Mutating a minibinder against a Deinococcus DUF1990 protein

The starting design was an 89-residue minibinder that laid its first strand alongside a strand of its target, a DUF1990 domain-containing protein from Deinococcus. All structures and binding changes described here were computed, and none was measured at the bench.

Target sequence: MTSGDLIHEVVEVGQGEGVFRRAAAALGRWDTHRSWWLRVYPADEPPTPGQTVVIQVQAGRFSPLALAFCDRVTDVIDEPRRQGFTYATLPGHPERGAEAFLIEWDADDRVTFTVRAVSQPGWSLLRLVRPALAWLQGRATRQYLRAIARAAVAQNA

Starting binder sequence: MLIIVQIDKGENKEVDPEIIYKIAKALNEVQNSKDDDKEVTFTETVDGKKVTITVGKNSLKVEPDDPDFDLKASMEKLGDGEYLITIKN

Computed backbone of the complex, before any changes:
Amino acid sequence: MTSGDLIHEVVEVGQGEGVFRRAAAALGRWDTHRSWWLRVYPADEPPTPGQTVVIQVQAGRFSPLALAFCDRVTDVIDEPRRQGFTYATLPGHPERGAEAFLIEWDADDRVTFTVRAVSQPGWSLLRLVRPALAWLQGRATRQYLRAIARAAVAQNA
Amino acid sequence: MLIIVQIDKGENKEVDPEIIYKIAKALNEVQNSKDDDKEVTFTETVDGKKVTITVGKNSLKVEPDDPDFDLKASMEKLGDGEYLITIKN
């Protein structure tokens, strides 16, 4: 089973410039990665092209086990109606994976948040734990979506 | 790159995530080097003790300044771009 190989989720998070700016600001602060179990390092600077980041996933609050995914920010989009970024596995390895996050404000005044994730098969040791990794990817995607949705509506709450 | 971190310490002690980030960054640097003997060394604080960490292409060494501080680490390559780091106290 390869359920973590492709994710493409698009959700509408609101309408208007205020929603767009709040969602984009939250994304630029790494709000998608600010929970007790899913964190990015460093998190004190916005995503920057060429930046090396570590995505850390804790198995439990007091668990002795953690996963650290070492990636590089490959692309940053900073346009009047589109803001986002992509990070991908570091170059020089046969394993490939990427996650992309995009806030768009379209002509119909809708604001959407898109999360895309892809990975290439070939994690030799991790084949045995693929269902757990797929579950973690799904949980992470839900965290990403919730963080941006909350930020989009914060002034109205 | 994927790093699995396993902490095998006798008490509920956490490893500062910043240290894991620095190890991962150093490992990426040495893996992309043409020098097979490339190493990256840095210092950190673990449980109030100064520790020198050296990352090589296939090695991870921790050396506490305090000889009575029992901290050990090892690194095992599990596959291309996959590593297991074990930290024991």

Binder residues M1, I3, V5 and I7 made backbone hydrogen bonds with target C70, A68, A66 and P64, respectively. Between them, binder L2 and I4 covered a hydrophobic patch around target L67. The binder's first helix set P17 and Y21 against target Y41, while its fifth and sixth strands reached target L125 and L126.

The first variant combined V5->L in the pairing strand, Y21->K in the helix and P67->E in a loop, and its predicted affinity was severely compromised. Binder V5 had paired with target A66, Y21 had rested against target Y41, P42 and V54, and P67 had lacked a stable contact. The mutant could not be placed reliably. Putting a charge on that largely nonpolar patch was one plausible cause.

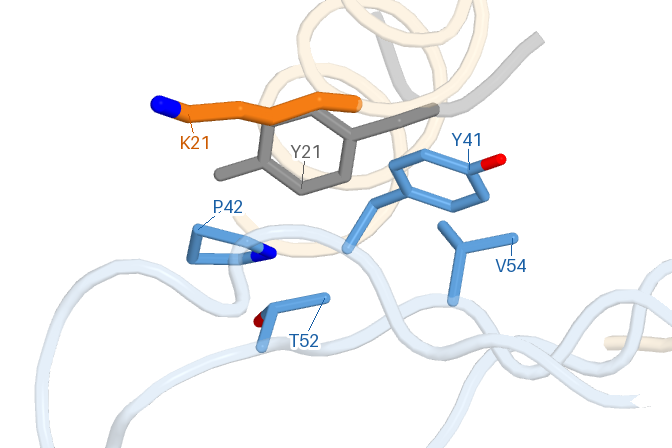
Binder Y21->K beside target Y41, P42, T52 and V54, with the old side chain gray, the new one orange and target residues blue. Only one of the repeated predictions is pictured each time, with dashes for its possible hydrogen bonds; the description keeps to bonds found in a majority of the models.

In silico, Q6->Y in the pairing strand raised affinity, and this variant became the running best. Glutamine had touched only target L65, whereas tyrosine covered P64 too, and binder P17 and I20 gained contacts with target Q56. Aromatic rings stack well on proline, which may explain the gain.

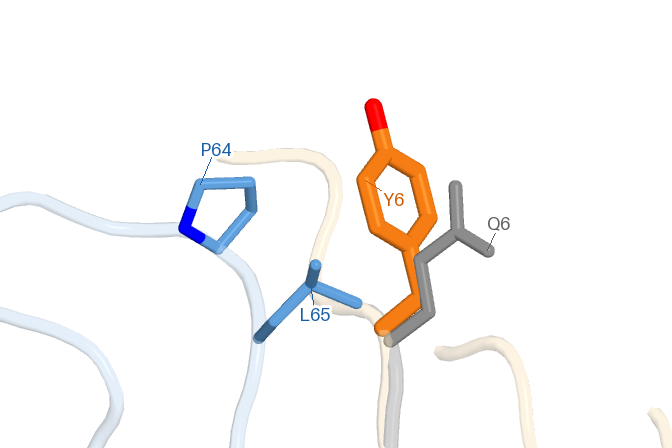
Binder Q6->Y beside target P64 and L65.

The predicted consequence of Y21->D was greatly weakened binding. Aspartate still touched target Y41 and hydrogen-bonded to target Q56, but it gave up target P42 and V54, and the binder shifted. A small charged group apparently could not replace the ring's broad surface.

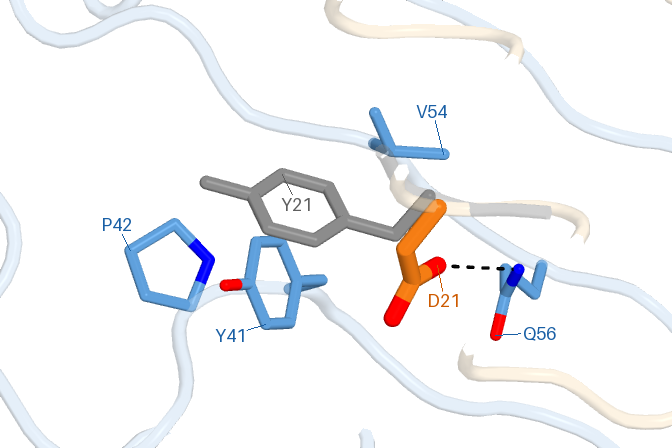
Binder Y21->D beside target Y41, P42, V54 and Q56.

Once E82->R was introduced in the sixth strand, the design became a weaker binder in the model. Glutamate had hydrogen-bonded to target S124, while arginine formed a salt bridge with target E95 and leaned on target W123. The new charge pair seemingly did not repay the lost hydrogen bonds.

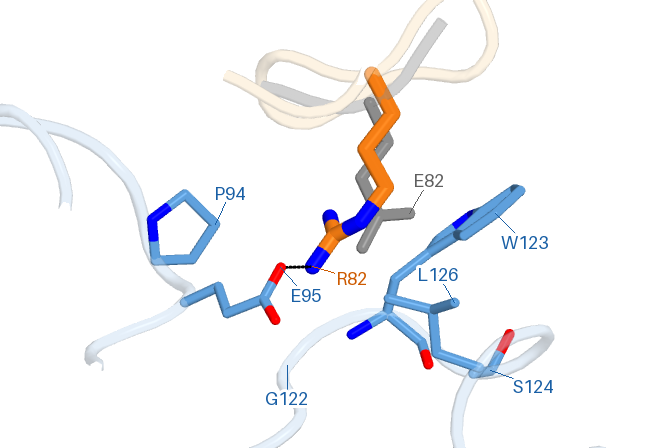
Binder E82->R beside target E95, W123 and S124.

L78->Q, in the fifth strand at the interface rim, disfavored predicted binding. Leucine had grazed target S124, and glutamine only brushed target L125 and L126, while binder Y6 lost target L65. Such light contacts offered no clear explanation.

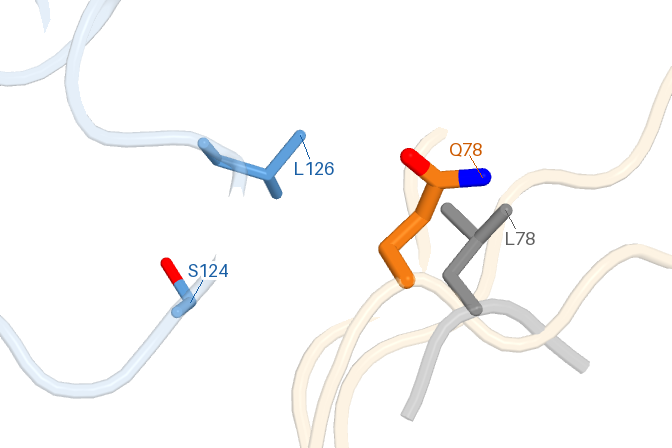
Binder L78->Q beside target S124 and L126.

With M1->W, K9->Y and E18->M, the modelled association deteriorated sharply. Binder W1 still paired with target C70, and M18 in the helix still met target Y41. Loop position 9 lost a faint contact with target F62, and binder P17 lost its backbone hydrogen bond to target Q56. No single mutation could be blamed.

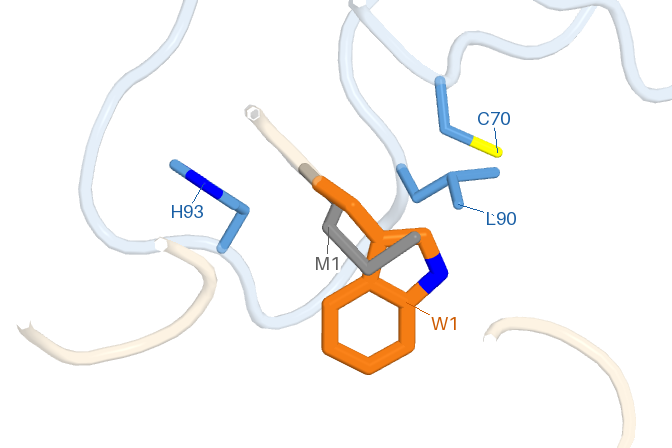
Binder M1->W beside target C70, L90 and H93.

Predicted affinity for I7->V, N58->Y, E63->K and G79->R together was improved, and all four joined Y6 in the running best. Binder V7 kept the backbone bond to target P64, and positions 58 and 63 stayed out of contact. Where glycine had made no lasting contact, R79 in the fifth strand lay against target P94 and S124 and hydrogen-bonded to the backbone of target W123. Binder K13 also gained target S63 and P64, and V15 replaced P17 in bonding to target Q56, although contacts from Y6 to target L65 and from P17 to target Y41 lapsed. Arginine's long reach was a plausible contributor, but it was not tested alone.

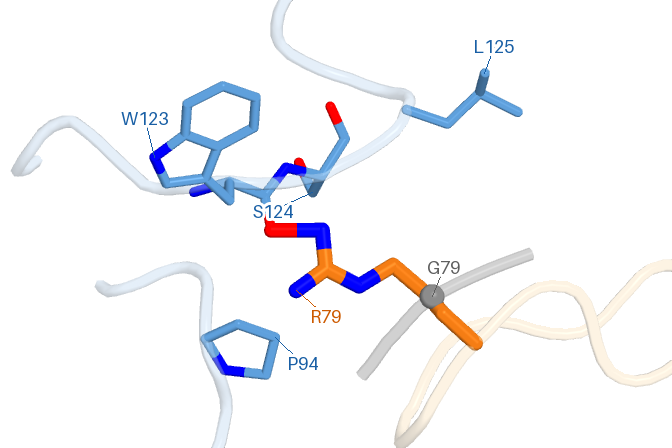
Binder G79->R beside target P94, W123, S124 and L125.

In silico, L2->Y, R79->P and E82->R lowered affinity drastically, leaving no dependable model of the complex. Binder L2 had nestled among target L67, F69 and L126, where tyrosine may have been too large or polar. Proline removed the R79 side chain and fits strands poorly, and E82->R had already fared worse alone.

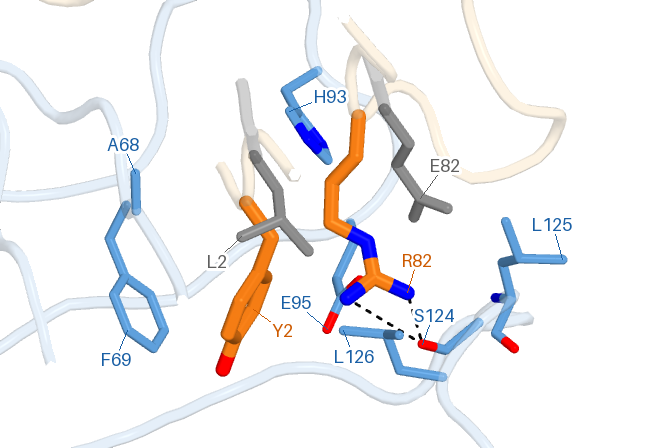
Binder L2->Y and E82->R beside target F69, E95, S124 and L126.

The computed consequence of Y6->F, D16->V and R79->A was much weaker binding. Binder F6 retained target P64, and loop position 16 remained free of the target. A79 reached only target S124, giving up target P94 and the bond to W123. Binder K13 and V15 also let go, and new helix contacts apparently did not compensate.

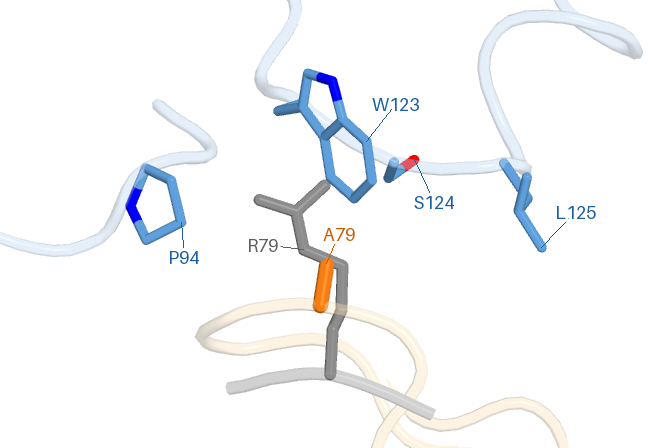
Binder R79->A beside target P94, W123 and S124.

Once V5->I, P17->K, M75->S and R79->A were introduced, the design became a far weaker binder by prediction, and it sat differently. Binder P17 had rested on target R39 and Q56, and lysine now put a positive charge near that arginine. A79 lost contact altogether, I5 kept its backbone pairing, and position 75 touched nothing consistently. Both repulsion and the missing R79 may have mattered.

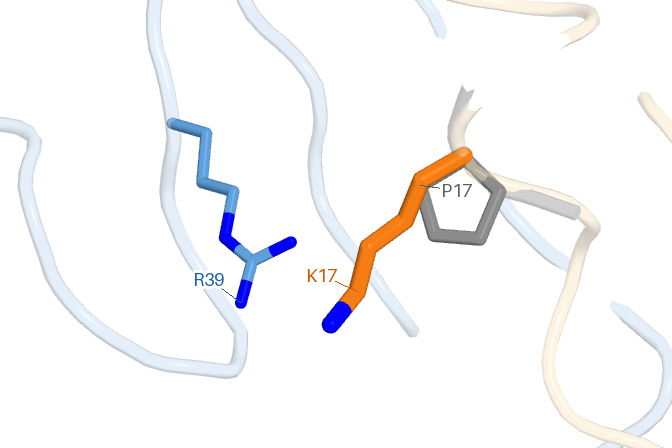
Binder P17->K beside target R39, with the old binder laid onto the new pose.

P17->K alone, within the binding helix, strongly disfavored computed binding. Lysine lay against target R39 and Y41 instead of R39 and Q56, while binder E18 lost its hydrogen bond to target Y41 and Y21 lost target T52. This mutation was therefore enough for a large drop, perhaps through repulsion from target R39 and the loss of proline's rigidity early in the helix.

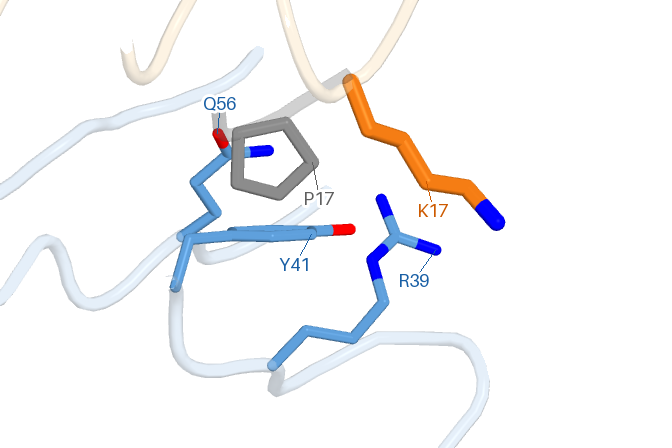
Binder P17->K beside target R39, Y41 and Q56.

With M1->Q, L2->I, E18->R and I20->V, the predicted association deteriorated badly, and no trustworthy placement emerged. Beforehand, binder M1 had covered target C70, L2 had filled its hydrophobic patch, E18 had bonded to target Y41, and I20 had skimmed target V54, Q56 and A68. Disturbing strand and helix together may have been too much.

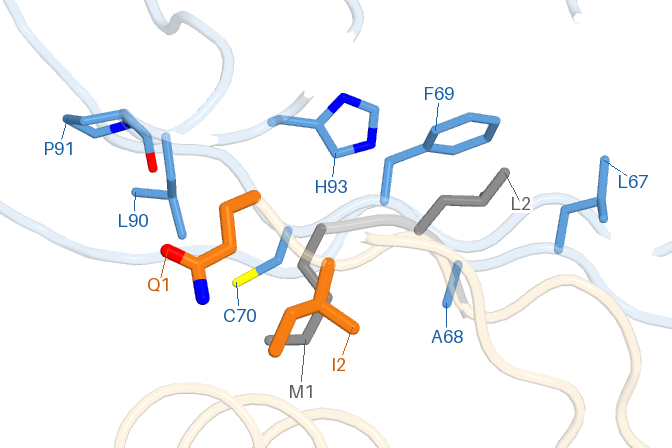
Binder L2->I and M1->Q beside target L67, F69, C70 and H93.

Expected affinity for I4->M, K13->I and R79->Y was heavily compromised. Binder M4 retained target L67, but I13 in the loop lost target S63 and P64. Y79 spread over target P94, W123, S124 and L125 without arginine's hydrogen bond, suggesting that wider coverage there could not offset the losses.

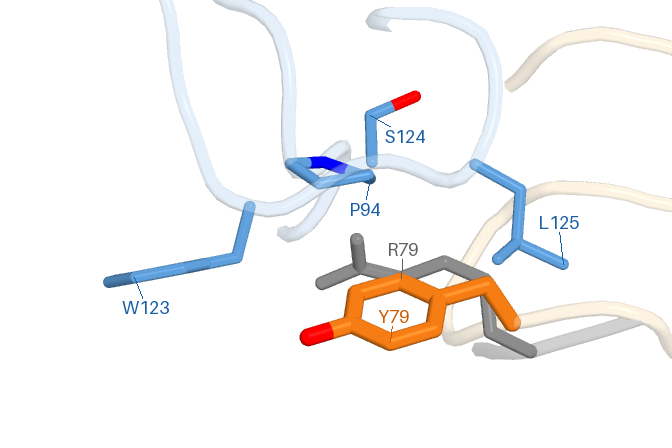
Binder R79->Y beside target P94, W123, S124 and L125.

In silico, V5->I, Y6->F, P17->F and R79->G lowered affinity. Binder I5 stayed paired with target A66, F6 stayed on target P64, and F17 added target Y41 to proline's former partners. G79 made no lasting contact, however, and binder K13 and V15 disengaged, which may have outweighed the added aromatic surface.

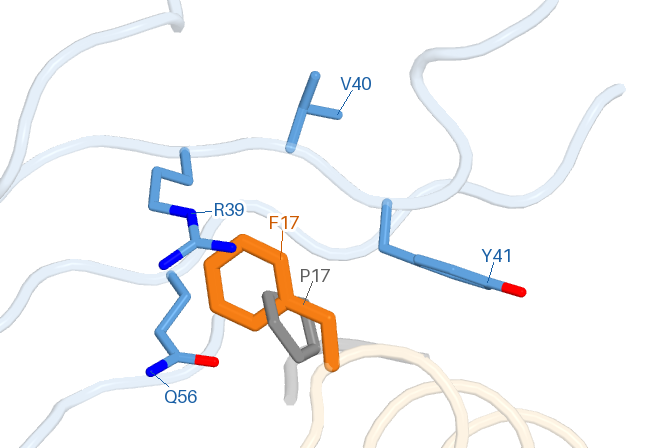
Binder P17->F beside target R39, Y41 and Q56.

The modelled consequence of P17->A, A24->G and R79->V was greatly weakened binding. Binder A17 traded target R39 and Q56 for Y41, and G24 kept little of alanine's contact with target C70. V79 met target W123 and L125 but made no hydrogen bond, and those from binder V15 and E18 also vanished. A more flexible helix may have contributed.

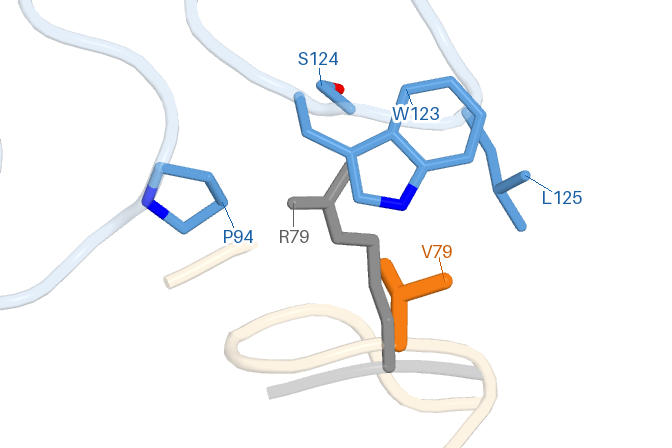
Binder R79->V beside target P94, W123, S124 and L125.

Once V5->I, Q31->E and E82->I were introduced, the design became a tighter binder by prediction and took over as the running best. Binder I5 preserved valine's contacts with target A66, helix position 31 stayed clear of the target, and K13 lost target P64. E82 had only skirted target E95 and its surroundings, whereas I82 settled against target W123. Exchanging an acid near another acid for a nonpolar contact could have helped, though no variant isolated that exchange.

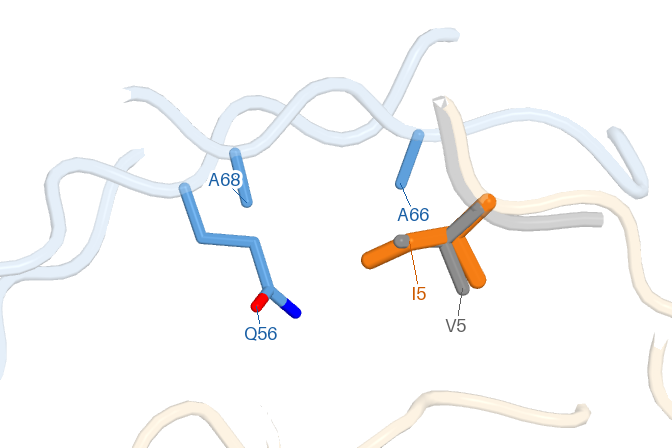
Binder V5->I beside target Q56, A66 and A68.

M1->E and Y6->H within the pairing strand, with E11->N in a noncontacting loop, strongly disfavored predicted binding. Binder E1 kept the backbone bond to target C70 but lost methionine's packing there, while H6 still met target P64. New backbone hydrogen bonds from binder E1 and G81 to target H93 apparently did not make up for a more polar strand.

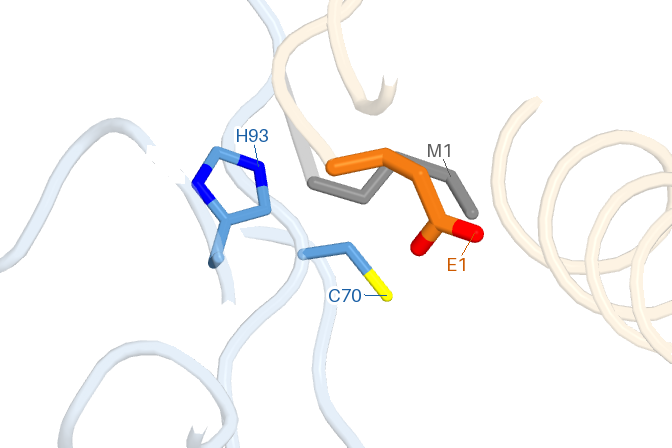
Binder M1->E beside target C70 and H93.

With E14->V, P17->L and D80->I, the computed association deteriorated steeply, and the binder's position became uncertain. Binder loop residues E14 and D80 had been marginal, the first near target W36, R39 and Q58 and the second near target P94. Losing proline, or a negative charge near target R39, was a possible cause.

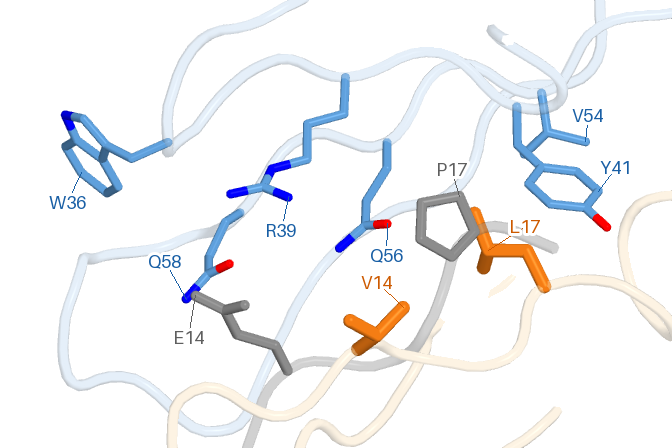
Binder P17->L and E14->V beside target W36, R39, Q56 and Q58.

The best design overall carried V5->I, Q6->Y, I7->V, Q31->E, N58->Y, E63->K, G79->R and E82->I. It was predicted to bind far better than the start, with a confidently modelled interface.

Final binder sequence: MLIIIYVDKGENKEVDPEIIYKIAKALNEVENSKDDDKEVTFTETVDGKKVTITVGKYSLKVKPDDPDFDLKASMEKLRDGIYLITIKN

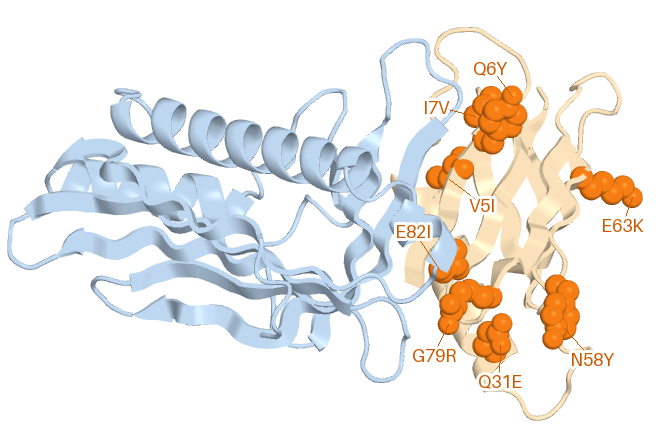
The final complex, with the target pale blue, the binder pale orange and side chains that differ from the start as orange spheres.

For this target, the predictions favored a binder strand paired through positions 1, 3, 5 and 7 with target C70, A68, A66 and P64. Its preferred side chains were methionine at 1, aliphatic residues at 2, 4 and 5, and tyrosine at 6 against target P64, the only gain traced to a single mutation. In the binder helix, they favored P17 against target R39 and Q56, E18 bonded to target Y41, an aromatic Y21 across target Y41, P42, T52 and V54, and A24 against target C70.

They also favored binder R79 and I82, both of which ended up against target W123, although R79 no longer showed its earlier hydrogen bond. Every variant that replaced R79 fared worse, but always alongside other mutations. The clearest changes to avoid were lysine at 17, aspartate at 21, glutamine at 78 and arginine at 82, each of which lowered predicted binding on its own.